Substitutions in a minibinder designed against a DUF1367 family protein

The target was a DUF1367 family protein, or possibly one domain of it.

Target sequence: MSEITLVKMHPTAIPEADRAAARRVLFGMVDGLGEKGKSQWRRFVNGLMRLEPGEMVEIRTHKERIGWYHRKHMALEQAVFESQEKFEEFESFRTWLKVGSGYVDWHPGPKGGVIPVPRSLSYSKLEQGDMEQVHTEMVKFLRTEHAGRTLWRHLNPLQRIDMVETILAGFNE

Starting binder sequence: RDIRDVLRDFRRFRRRFRRFYRRYRDSGDFSAYPEFQLRLFLRKGRYLLQAMGIDLSDDEVFDILLR

Backbone model:
Amino acid sequence: MSEITLVKMHPTAIPEADRAAARRVLFGMVDGLGEKGKSQWRRFVNGLMRLEPGEMVEIRTHKERIGWYHRKHMALEQAVFESQEKFEEFESFRTWLKVGSGYVDWHPGPKGGVIPVPRSLSYSKLEQGDMEQVHTEMVKFLRTEHAGRTLWRHLNPLQRIDMVETILAGFNE
Amino acid sequence: RDIRDVLRDFRRFRRRFRRFYRRYRDSGDFSAYPEFQLRLFLRKGRYLLQAMGIDLSDDEVFDILLR
Repeated sequence: MSEITLVKMHPTAIPEADRAAARRVLFGMVDGLGEKGKSQWRRFVNGLMRLEPGEMVEIRTHKERIGWYHRKHMALEQAVFESQEKFEEFESFRTWLKVGSGYVDWHPGPKGGVIPVPRSLSYSKLEQGDMEQVHTEMVKFLRTEHAGRTLWRHLNPLQRIDMVETILAGFNE
Repeated sequence: RDIRDVLRDFRRFRRRFRRFYRRYRDSGDFSAYPEFQLRLFLRKGRYLLQAMGIDLSDDEVFDILLR
């Protein structure tokens, strides 16, 4: 479904309180990505609210097939990052996670051989099967003893397992 | 474990918790995910305190983290 035509059917007056509630729900449930996307979303919703009876709006959509999966994965990464002391910057943590889980390209090294270079990851461009595989490999890496020792160096092995499994359980993993 | 290293990491963790809790308290959003984040912080705080030889109740951990 790439195109939908909506029409304002009836000119029922909508109380301002109901309009405010609808905006609160719509802007609270979803939002545009980045400042440009947020402005586009607000403009679209406000435009719908201003339609006159008989006016039509054509909507062309390209829904990312794994948008909710992408958000789940990003929230999981953030939860792990916020729970550990090794990495001060999120991007350093993400780089480590990509390398540890194998989400890399192999490049010629300066002294011969190959070195892993983290892929530039745009989750919004991955097909669902690819995103599921990336997620699965990162979860698998997070469950390793090595990852636990890195993330929570001051905890004992059982506490490290409890930390990672508690986080993963919050995401149904 | 080197107690000085644990204490340094605990202080950094405590600052992160305070920042989170202030936003959590002020947001008015007490739904499942922010509550999960709060519980995760408290669990981590307990373990870091245990690494320093301190075994406290959940309420005591919460109080220490907020001081």

All structures and binding outcomes described here were computed, and none was tested by experiment.

Introduced into the starting design, which served as the first incumbent, D9Y and K44I produced no net change in predicted binding. Binder Tyr9 lacked the salt bridge to target Arg153 and hydrogen bond to His154 that Asp9 had made, but binder Asp5 took up both. Binder Ile44 lay against target Ser83 and Met163, without the former lysine's salt bridge to Glu85. Losses and gains may have balanced, and the candidate was not retained.

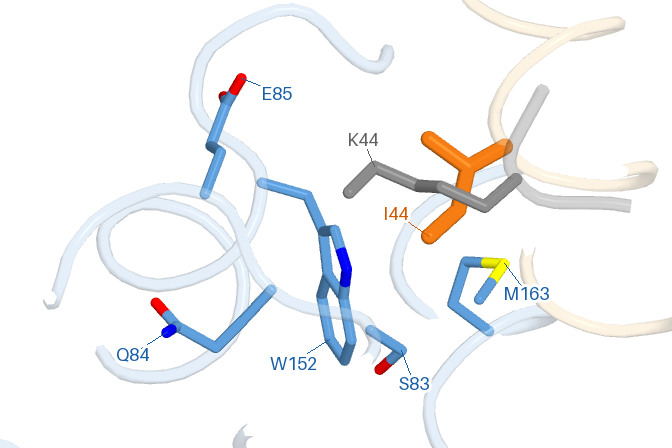
K44I beside target Ser83, Glu85, Trp152 and Met163, with the old side chain in gray, the new one in orange and target residues in blue. Only one of the repeated predictions is pictured each time, with dashes for its possible hydrogen bonds; the discussion ignores those that don't recur across predictions.

In the presence of K44M and Y47Q, predicted binding appeared greatly diminished, and the incumbent stood. Binder Met44 still touched target Trp152 and Met163 but lost the lysine's polar bonds. Gln47 in the binder preserved most of the tyrosine's contacts, including the hydrogen bond to target Asp162. A flexible amide may cover this surface less well than an aromatic ring, although the two effects could not be separated.

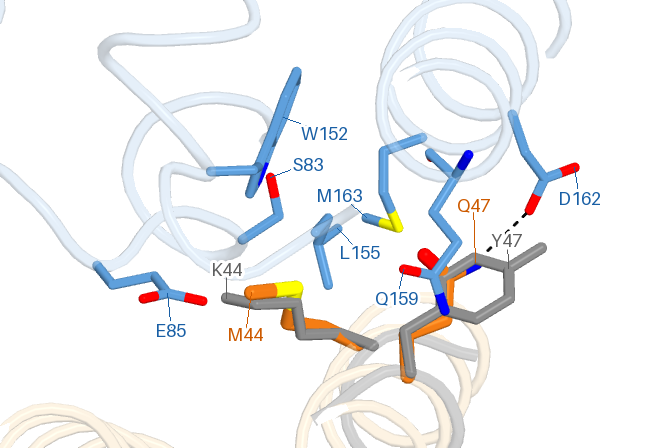
K44M and Y47Q with target Glu85, Trp152, Leu155, Asp162 and Met163.

Incorporating L40K and Q50S was predicted to reduce affinity sharply, and both were discarded. No reliable bound arrangement emerged. Binder Leu40 had rested on target Met163 and Ile167, a nonpolar patch where a lysine's charge would probably be costly to bury. Serine at binder position 50 may also have been too short to reproduce the glutamine's hydrogen bond to target Gln159.

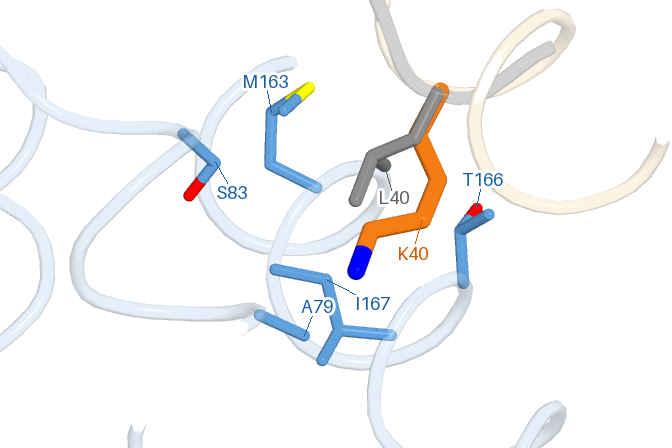
L40K, laid onto the earlier design's pose, with target Met163, Thr166 and Ile167.

The model suggested that R1S and D26E enhanced recognition of the target, and this candidate became the incumbent. Binder Arg1 had hydrogen-bonded to the backbone of target His154, and Ser1 likewise bonded to and touched that residue. Binder position 26 made no lasting contact in either form, while binder Arg16 gained a hydrogen bond to the backbone of target Glu82. Removing a positive charge near target Arg153 may have helped, but the contacts offered no clear explanation.

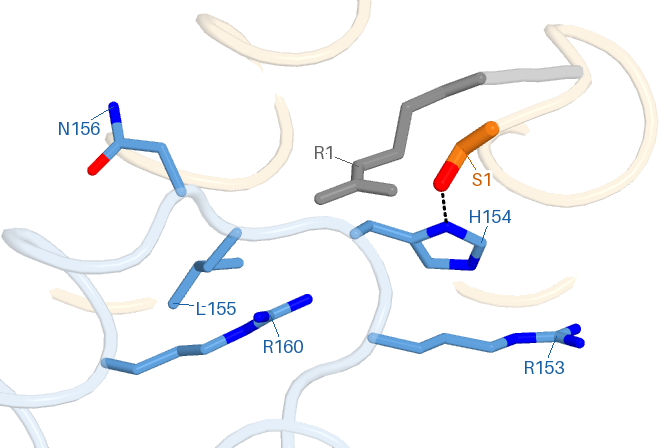
R1S with target Arg153, His154 and Arg160.

Introduced into the new incumbent, F36L and R43H produced a loss in predicted binding and were not kept. Binder Leu36 touched target Thr166 and Phe171 but left Ile167 and Gly170, which the phenylalanine had covered. Binder His43 hydrogen-bonded to target Asp162, giving up the arginine's salt bridge and its packing along Met163 and Thr166. Both smaller side chains probably fitted this target helix less completely.

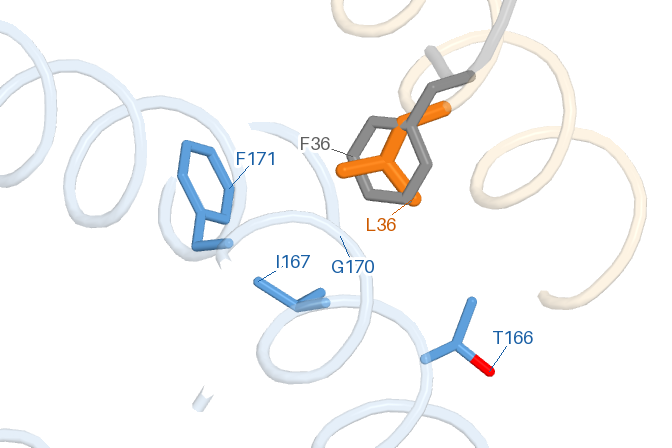
F36L with target Thr166, Ile167, Gly170 and Phe171.

With D9A and K44V, predicted binding appeared enhanced, and both were carried forward. Binder Ala9 only grazed target Glu85 and His154, abandoning the aspartate's bonds to Arg153 and His154. Binder Val44 sat against target Ser83 and Met163, without the lysine's salt bridge to Glu85. Elsewhere, binder Phe13 reached target Ser83, Phe41 reached Glu82, and Tyr33 hydrogen-bonded to the backbone of Ala75, while binder Ser1 drew away from target His154. The smaller side chains may have let the binder settle closer, outweighing the lost polar bonds.

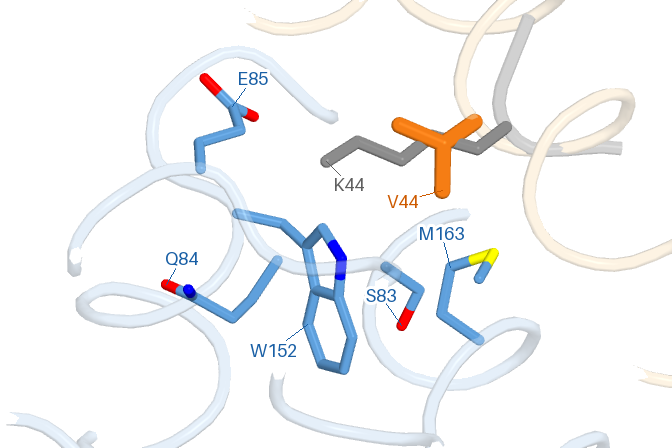
K44V with target Ser83, Glu85, Trp152 and Met163.

Incorporating Q37T and R43Y was expected to reduce affinity substantially, so the incumbent was unchanged. Binder Thr37 packed against target Glu82, which the glutamine had only brushed. Binder Tyr43 maintained contact with target Met163 and Thr166 but lost the arginine's salt bridge to Asp162 and hydrogen bond to Thr166. The bond from binder Tyr33 to target Ala75 also disappeared. Packing alone seemed a poor replacement for the charge at position 43.

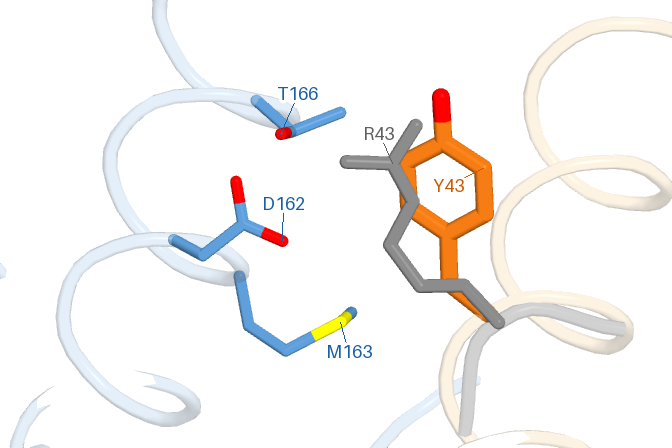
R43Y with target Asp162, Met163 and Thr166.

According to the model, D5Q and F36S strongly hindered recognition, and neither was adopted. Binder Gln5 hardly reached target Arg153 and His154, where the aspartate had formed a salt bridge and a hydrogen bond. Binder Ser36 lost the phenylalanine's hold on target Ile167, Gly170 and Phe171, and nearby binder Tyr33 lost its contacts with target Ala75 and Phe171. Both ends of the interface were therefore probably loosened at once.

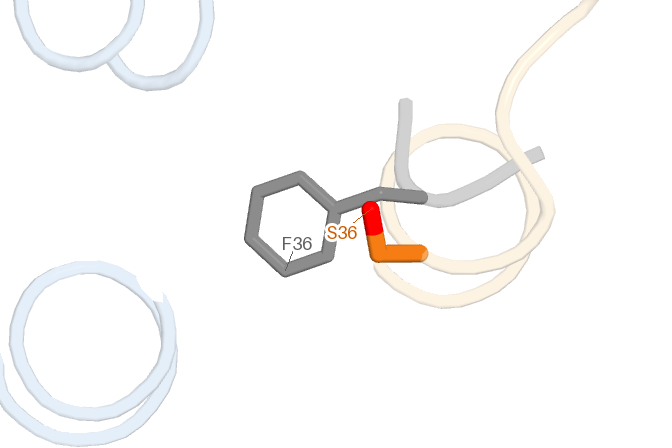
F36S, with the old binder laid onto the new pose and no target residue close enough to be drawn.

Introducing Q37N and R43I produced a loss in modelled binding, and the candidate was set aside. Binder Asn37, like the glutamine, made only glancing contact near target Glu82. Binder Ile43 retained target Met163 but lost Asp162 and Thr166. As with histidine and tyrosine, the decline accompanied loss of the salt bridge, suggesting that the arginine mattered, though it was never replaced alone.

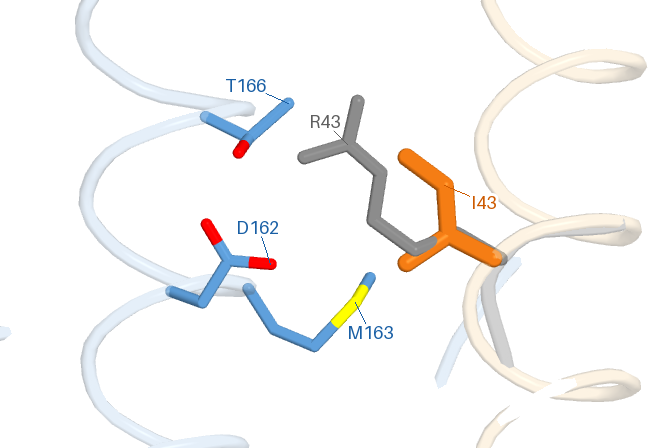
R43I, with the old binder laid onto the new pose, beside target Asp162, Met163 and Thr166.

In the presence of the reversions S1R and V44K, predicted binding appeared much diminished, and the incumbent remained. Binder Arg1 found no stable partner, whereas the serine had grazed target His154. Binder Lys44 recovered its salt bridge to target Glu85 and hydrogen bond to the Ser83 backbone. However, binder Phe13 left target Ser83, and binder Arg16 lost its bonds to the backbone of target Glu82 and Gln84. The long lysine may have bought its own interactions at its neighbours' expense.

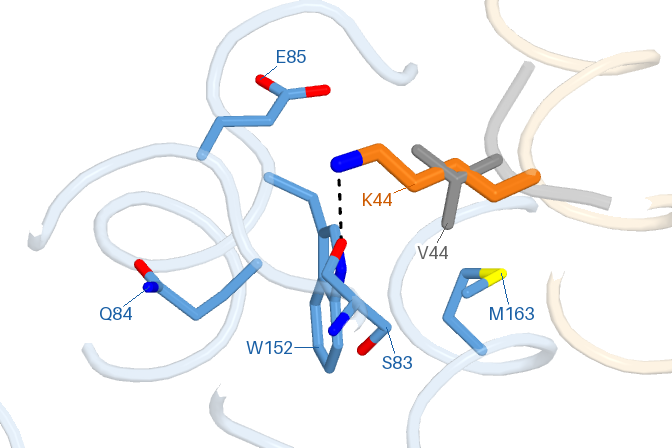
V44K with target Ser83, Gln84, Glu85, Trp152 and Met163.

Incorporating F36K and V44I was predicted to reduce affinity severely, and the pair was dropped. The binder could not be placed on the target with confidence. Binder Phe36 had covered target Ile167, Gly170 and Phe171, and Val44 had touched Ser83 and Met163. Because isoleucine at 44 had been tolerated in the first candidate, a charge on the nonpolar surface facing position 36 seemed the likelier cause.

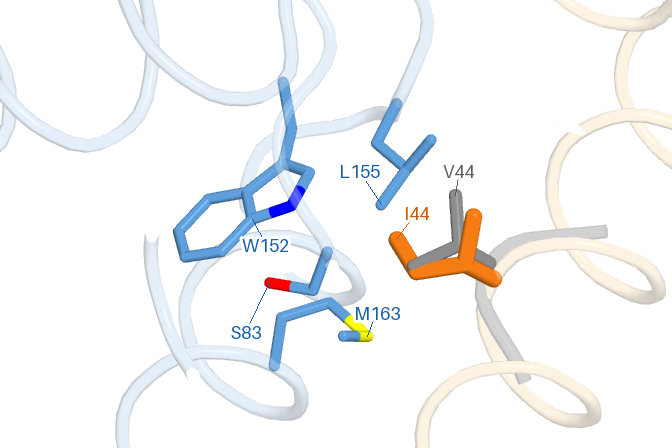
V44I with target Ser83, Trp152, Leu155 and Met163.

The model suggested that S1H and D5S did not appreciably affect recognition, and the incumbent was kept. Binder His1 made no persistent contact, forfeiting only the serine's light touch on target His154. Binder Ser5 lost the aspartate's salt bridge but hydrogen-bonded to target Arg153 and His154 and packed against the latter. A short hydrogen-bonding side chain thus appeared sufficient here, even without a charge.

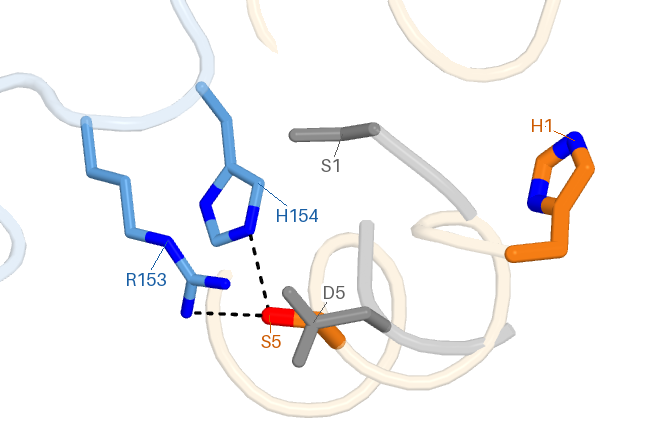
D5S and S1H with target Arg153 and His154.

Introduced into the incumbent, Q37L and Y47S produced a large loss in predicted binding and were rejected. No dependable complex was obtained. Binder Gln37 had scarcely touched target Gln78 and Glu82, whereas Tyr47 had spanned Leu155, Gln159 and Met163 and hydrogen-bonded to Asp162. Serine could hardly fill that space, so removal of the ring was the more plausible explanation.

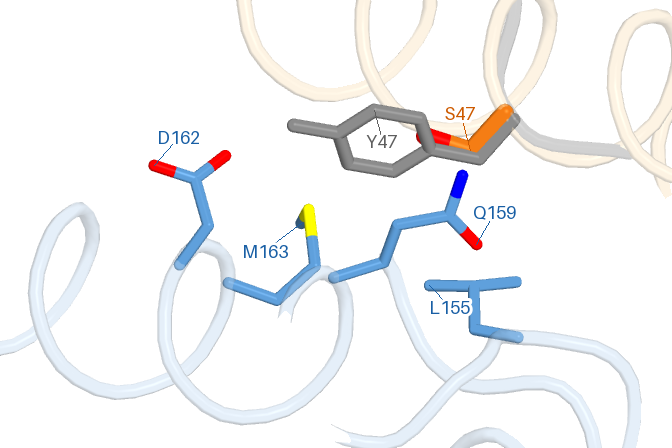
Y47S, laid onto the earlier design's pose, with target Leu155, Gln159, Asp162 and Met163.

With Y47H and L48F, modelled binding appeared greatly diminished, and the incumbent again stood. The bound arrangement was too uncertain for contacts to be assigned. Binder Tyr47 and Leu48 had both rested on target Leu155. Histidine may have lacked the tyrosine's reach toward target Asp162, or phenylalanine may have crowded the space that the leucine had occupied.

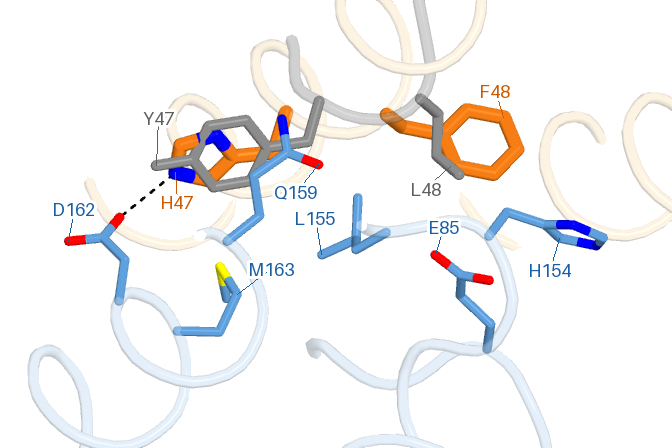
Y47H and L48F with target His154, Leu155, Gln159, Asp162 and Met163.

Incorporating S1N, Q37I and I54E was predicted to boost affinity, and this candidate replaced the incumbent. Binder Ile37 packed against target Ala79 and Glu82, where glutamine had made little contact, while binder Asn1 and Glu54 had no steady partners. Binder Leu40 also gained target Ala79, and binder Asp5 and Ala9 settled against target His154. Added nonpolar packing at position 37 was a reasonable explanation, but the other substitutions could have contributed indirectly.

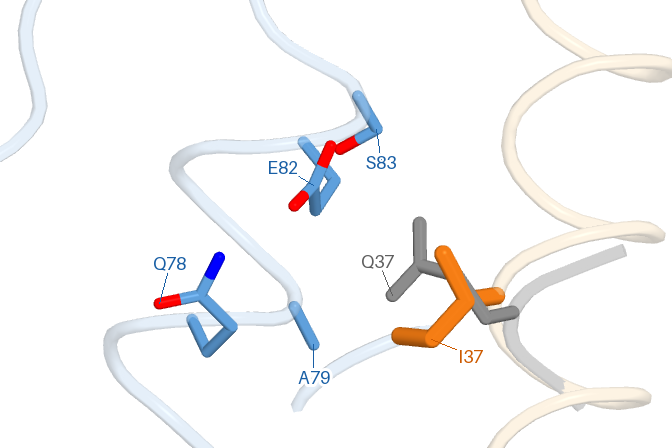
Q37I with target Gln78, Ala79, Glu82 and Ser83.

The model indicated that R23K, L40I and V44I hindered recognition, and none was retained. Binder Lys23 lost the arginine's marginal contact with target Glu82. Binder Ile40 kept target Ile167 but exchanged Ala79 and Ser83 for Thr166, and Ile44 kept Met163 but exchanged Ser83 and Trp152 for Leu155. Binder Ile37 also left target Glu82. Despite the conservative chemistry, altered shape seemed to draw the binder away from the target helix bearing Ser83.

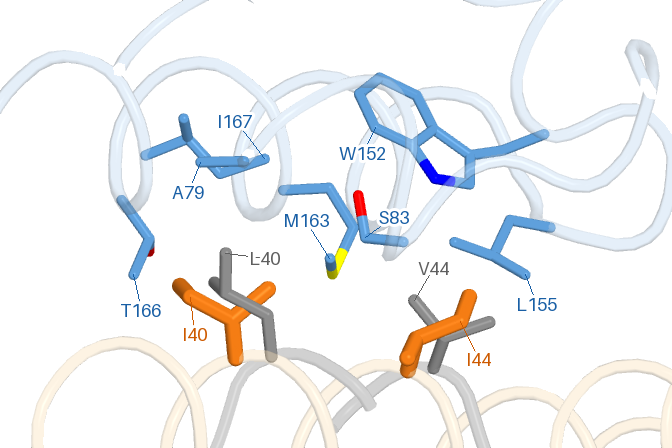
L40I and V44I with target Ala79, Ser83, Trp152, Leu155, Met163, Thr166 and Ile167.

Introducing A9D and V44N produced a large loss in predicted binding, leaving the incumbent in place. Binder Asp9 regained its bonds to target Arg153 and His154 but lay near the like-charged Glu85, and binder Asp5 lost hold of target His154. Binder Asn44 hydrogen-bonded to the backbone of target Ser83 and still touched Met163, but lost the valine's packing on Ser83 and Trp152. Charge repulsion and a polar group in a largely nonpolar site may both have contributed.

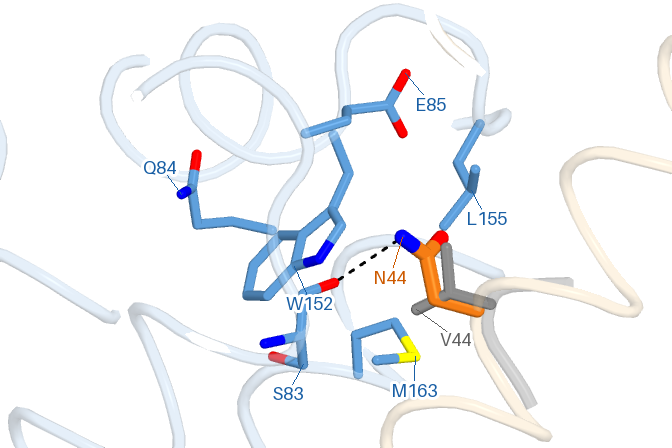
V44N with target Ser83, Glu85, Trp152 and Met163.

In the presence of F13L, Y33F and V44L, predicted binding appeared essentially unaffected, and the incumbent was retained. Binder Leu13 no longer reached target Ser83, and Phe33 kept the packing on Ala75 and Phe171 without the tyrosine's hydrogen bond. Binder Leu44 left target Met163 but spread over Ser83, Gln84, Glu85, Trp152 and Leu155. Its wider contact may have offset the losses, or those interactions may have mattered little.

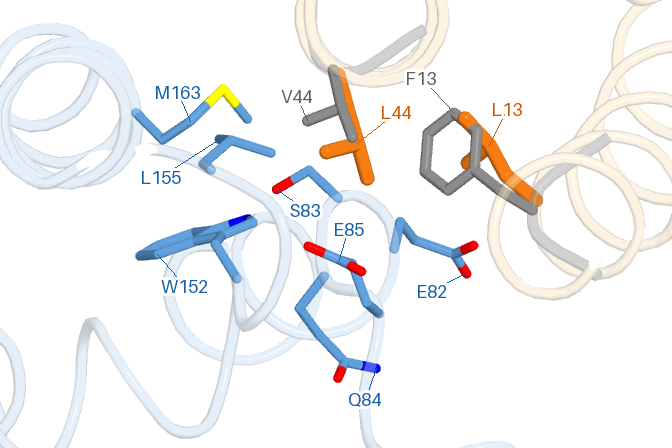
V44L and F13L with target Ser83, Gln84, Glu85, Trp152, Leu155 and Met163.

Incorporating R16E and A51P was expected to reduce affinity drastically, and both were discarded. The model found no trustworthy binding orientation. Binder Arg16 had donated hydrogen bonds to the backbone of target Phe81, Glu82 and Gln84, which glutamate could not do, and a negative charge was probably unwelcome in this acidic region. Binder Ala51 had only grazed target His154, but proline could have distorted the binder's second helix.

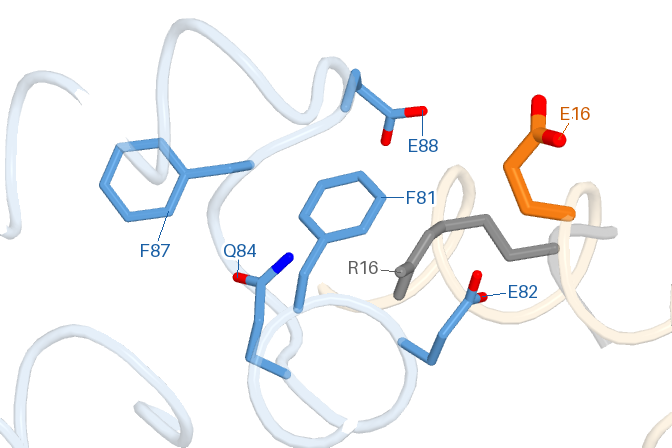
R16E, laid onto the earlier design's pose, with target Phe81, Glu82, Gln84 and Glu88.

The best design overall was the candidate that introduced S1N, Q37I and I54E. It differed from the start by R1N, D9A, D26E, Q37I, K44V and I54E, and had far better predicted binding and a confidently modelled interface.

Final binder sequence: NDIRDVLRAFRRFRRRFRRFYRRYRESGDFSAYPEFILRLFLRVGRYLLQAMGEDLSDDEVFDILLR

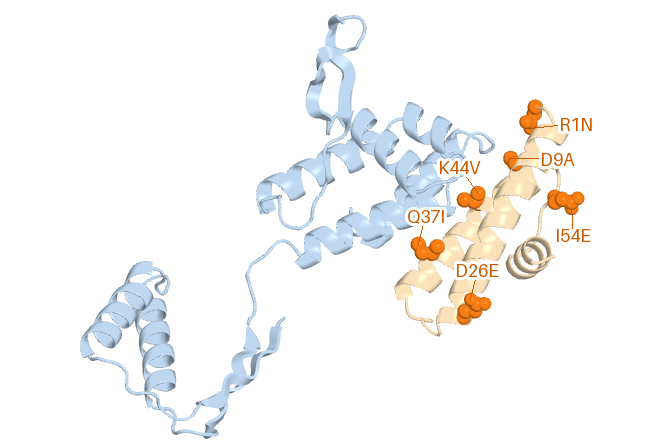
The final complex, with the target in pale blue, the binder in pale orange and the side chains that differ from the start as orange spheres.

Although substitutions were never tested singly, the predictions favored a largely nonpolar face on the binder's second helix. It comprised an aromatic ring at 36 over target Ile167 and Gly170, isoleucine at 37 against Ala79 and Glu82, leucine at 40 between Ala79, Ser83 and Ile167, and valine, or possibly leucine, at 44 near Ser83 and Trp152. Tyrosine was preferred at binder position 47, covering target Leu155 and Met163 while bonding to Asp162, and either tyrosine or phenylalanine appeared acceptable at 33.

Around this core, the predictions favored binder Arg43 paired with target Asp162, binder Arg16 bonded to the target backbone at Phe81, Glu82 and Gln84, aspartate or serine at binder position 5 beside target Arg153 and His154, and alanine at binder position 9. They weighed against lysine at binder positions 36 and 40, lysine or asparagine at 44, acidic residues at 9 and 16, smaller side chains at 36 and 47, loss of the charge at 43, and possibly proline at 51.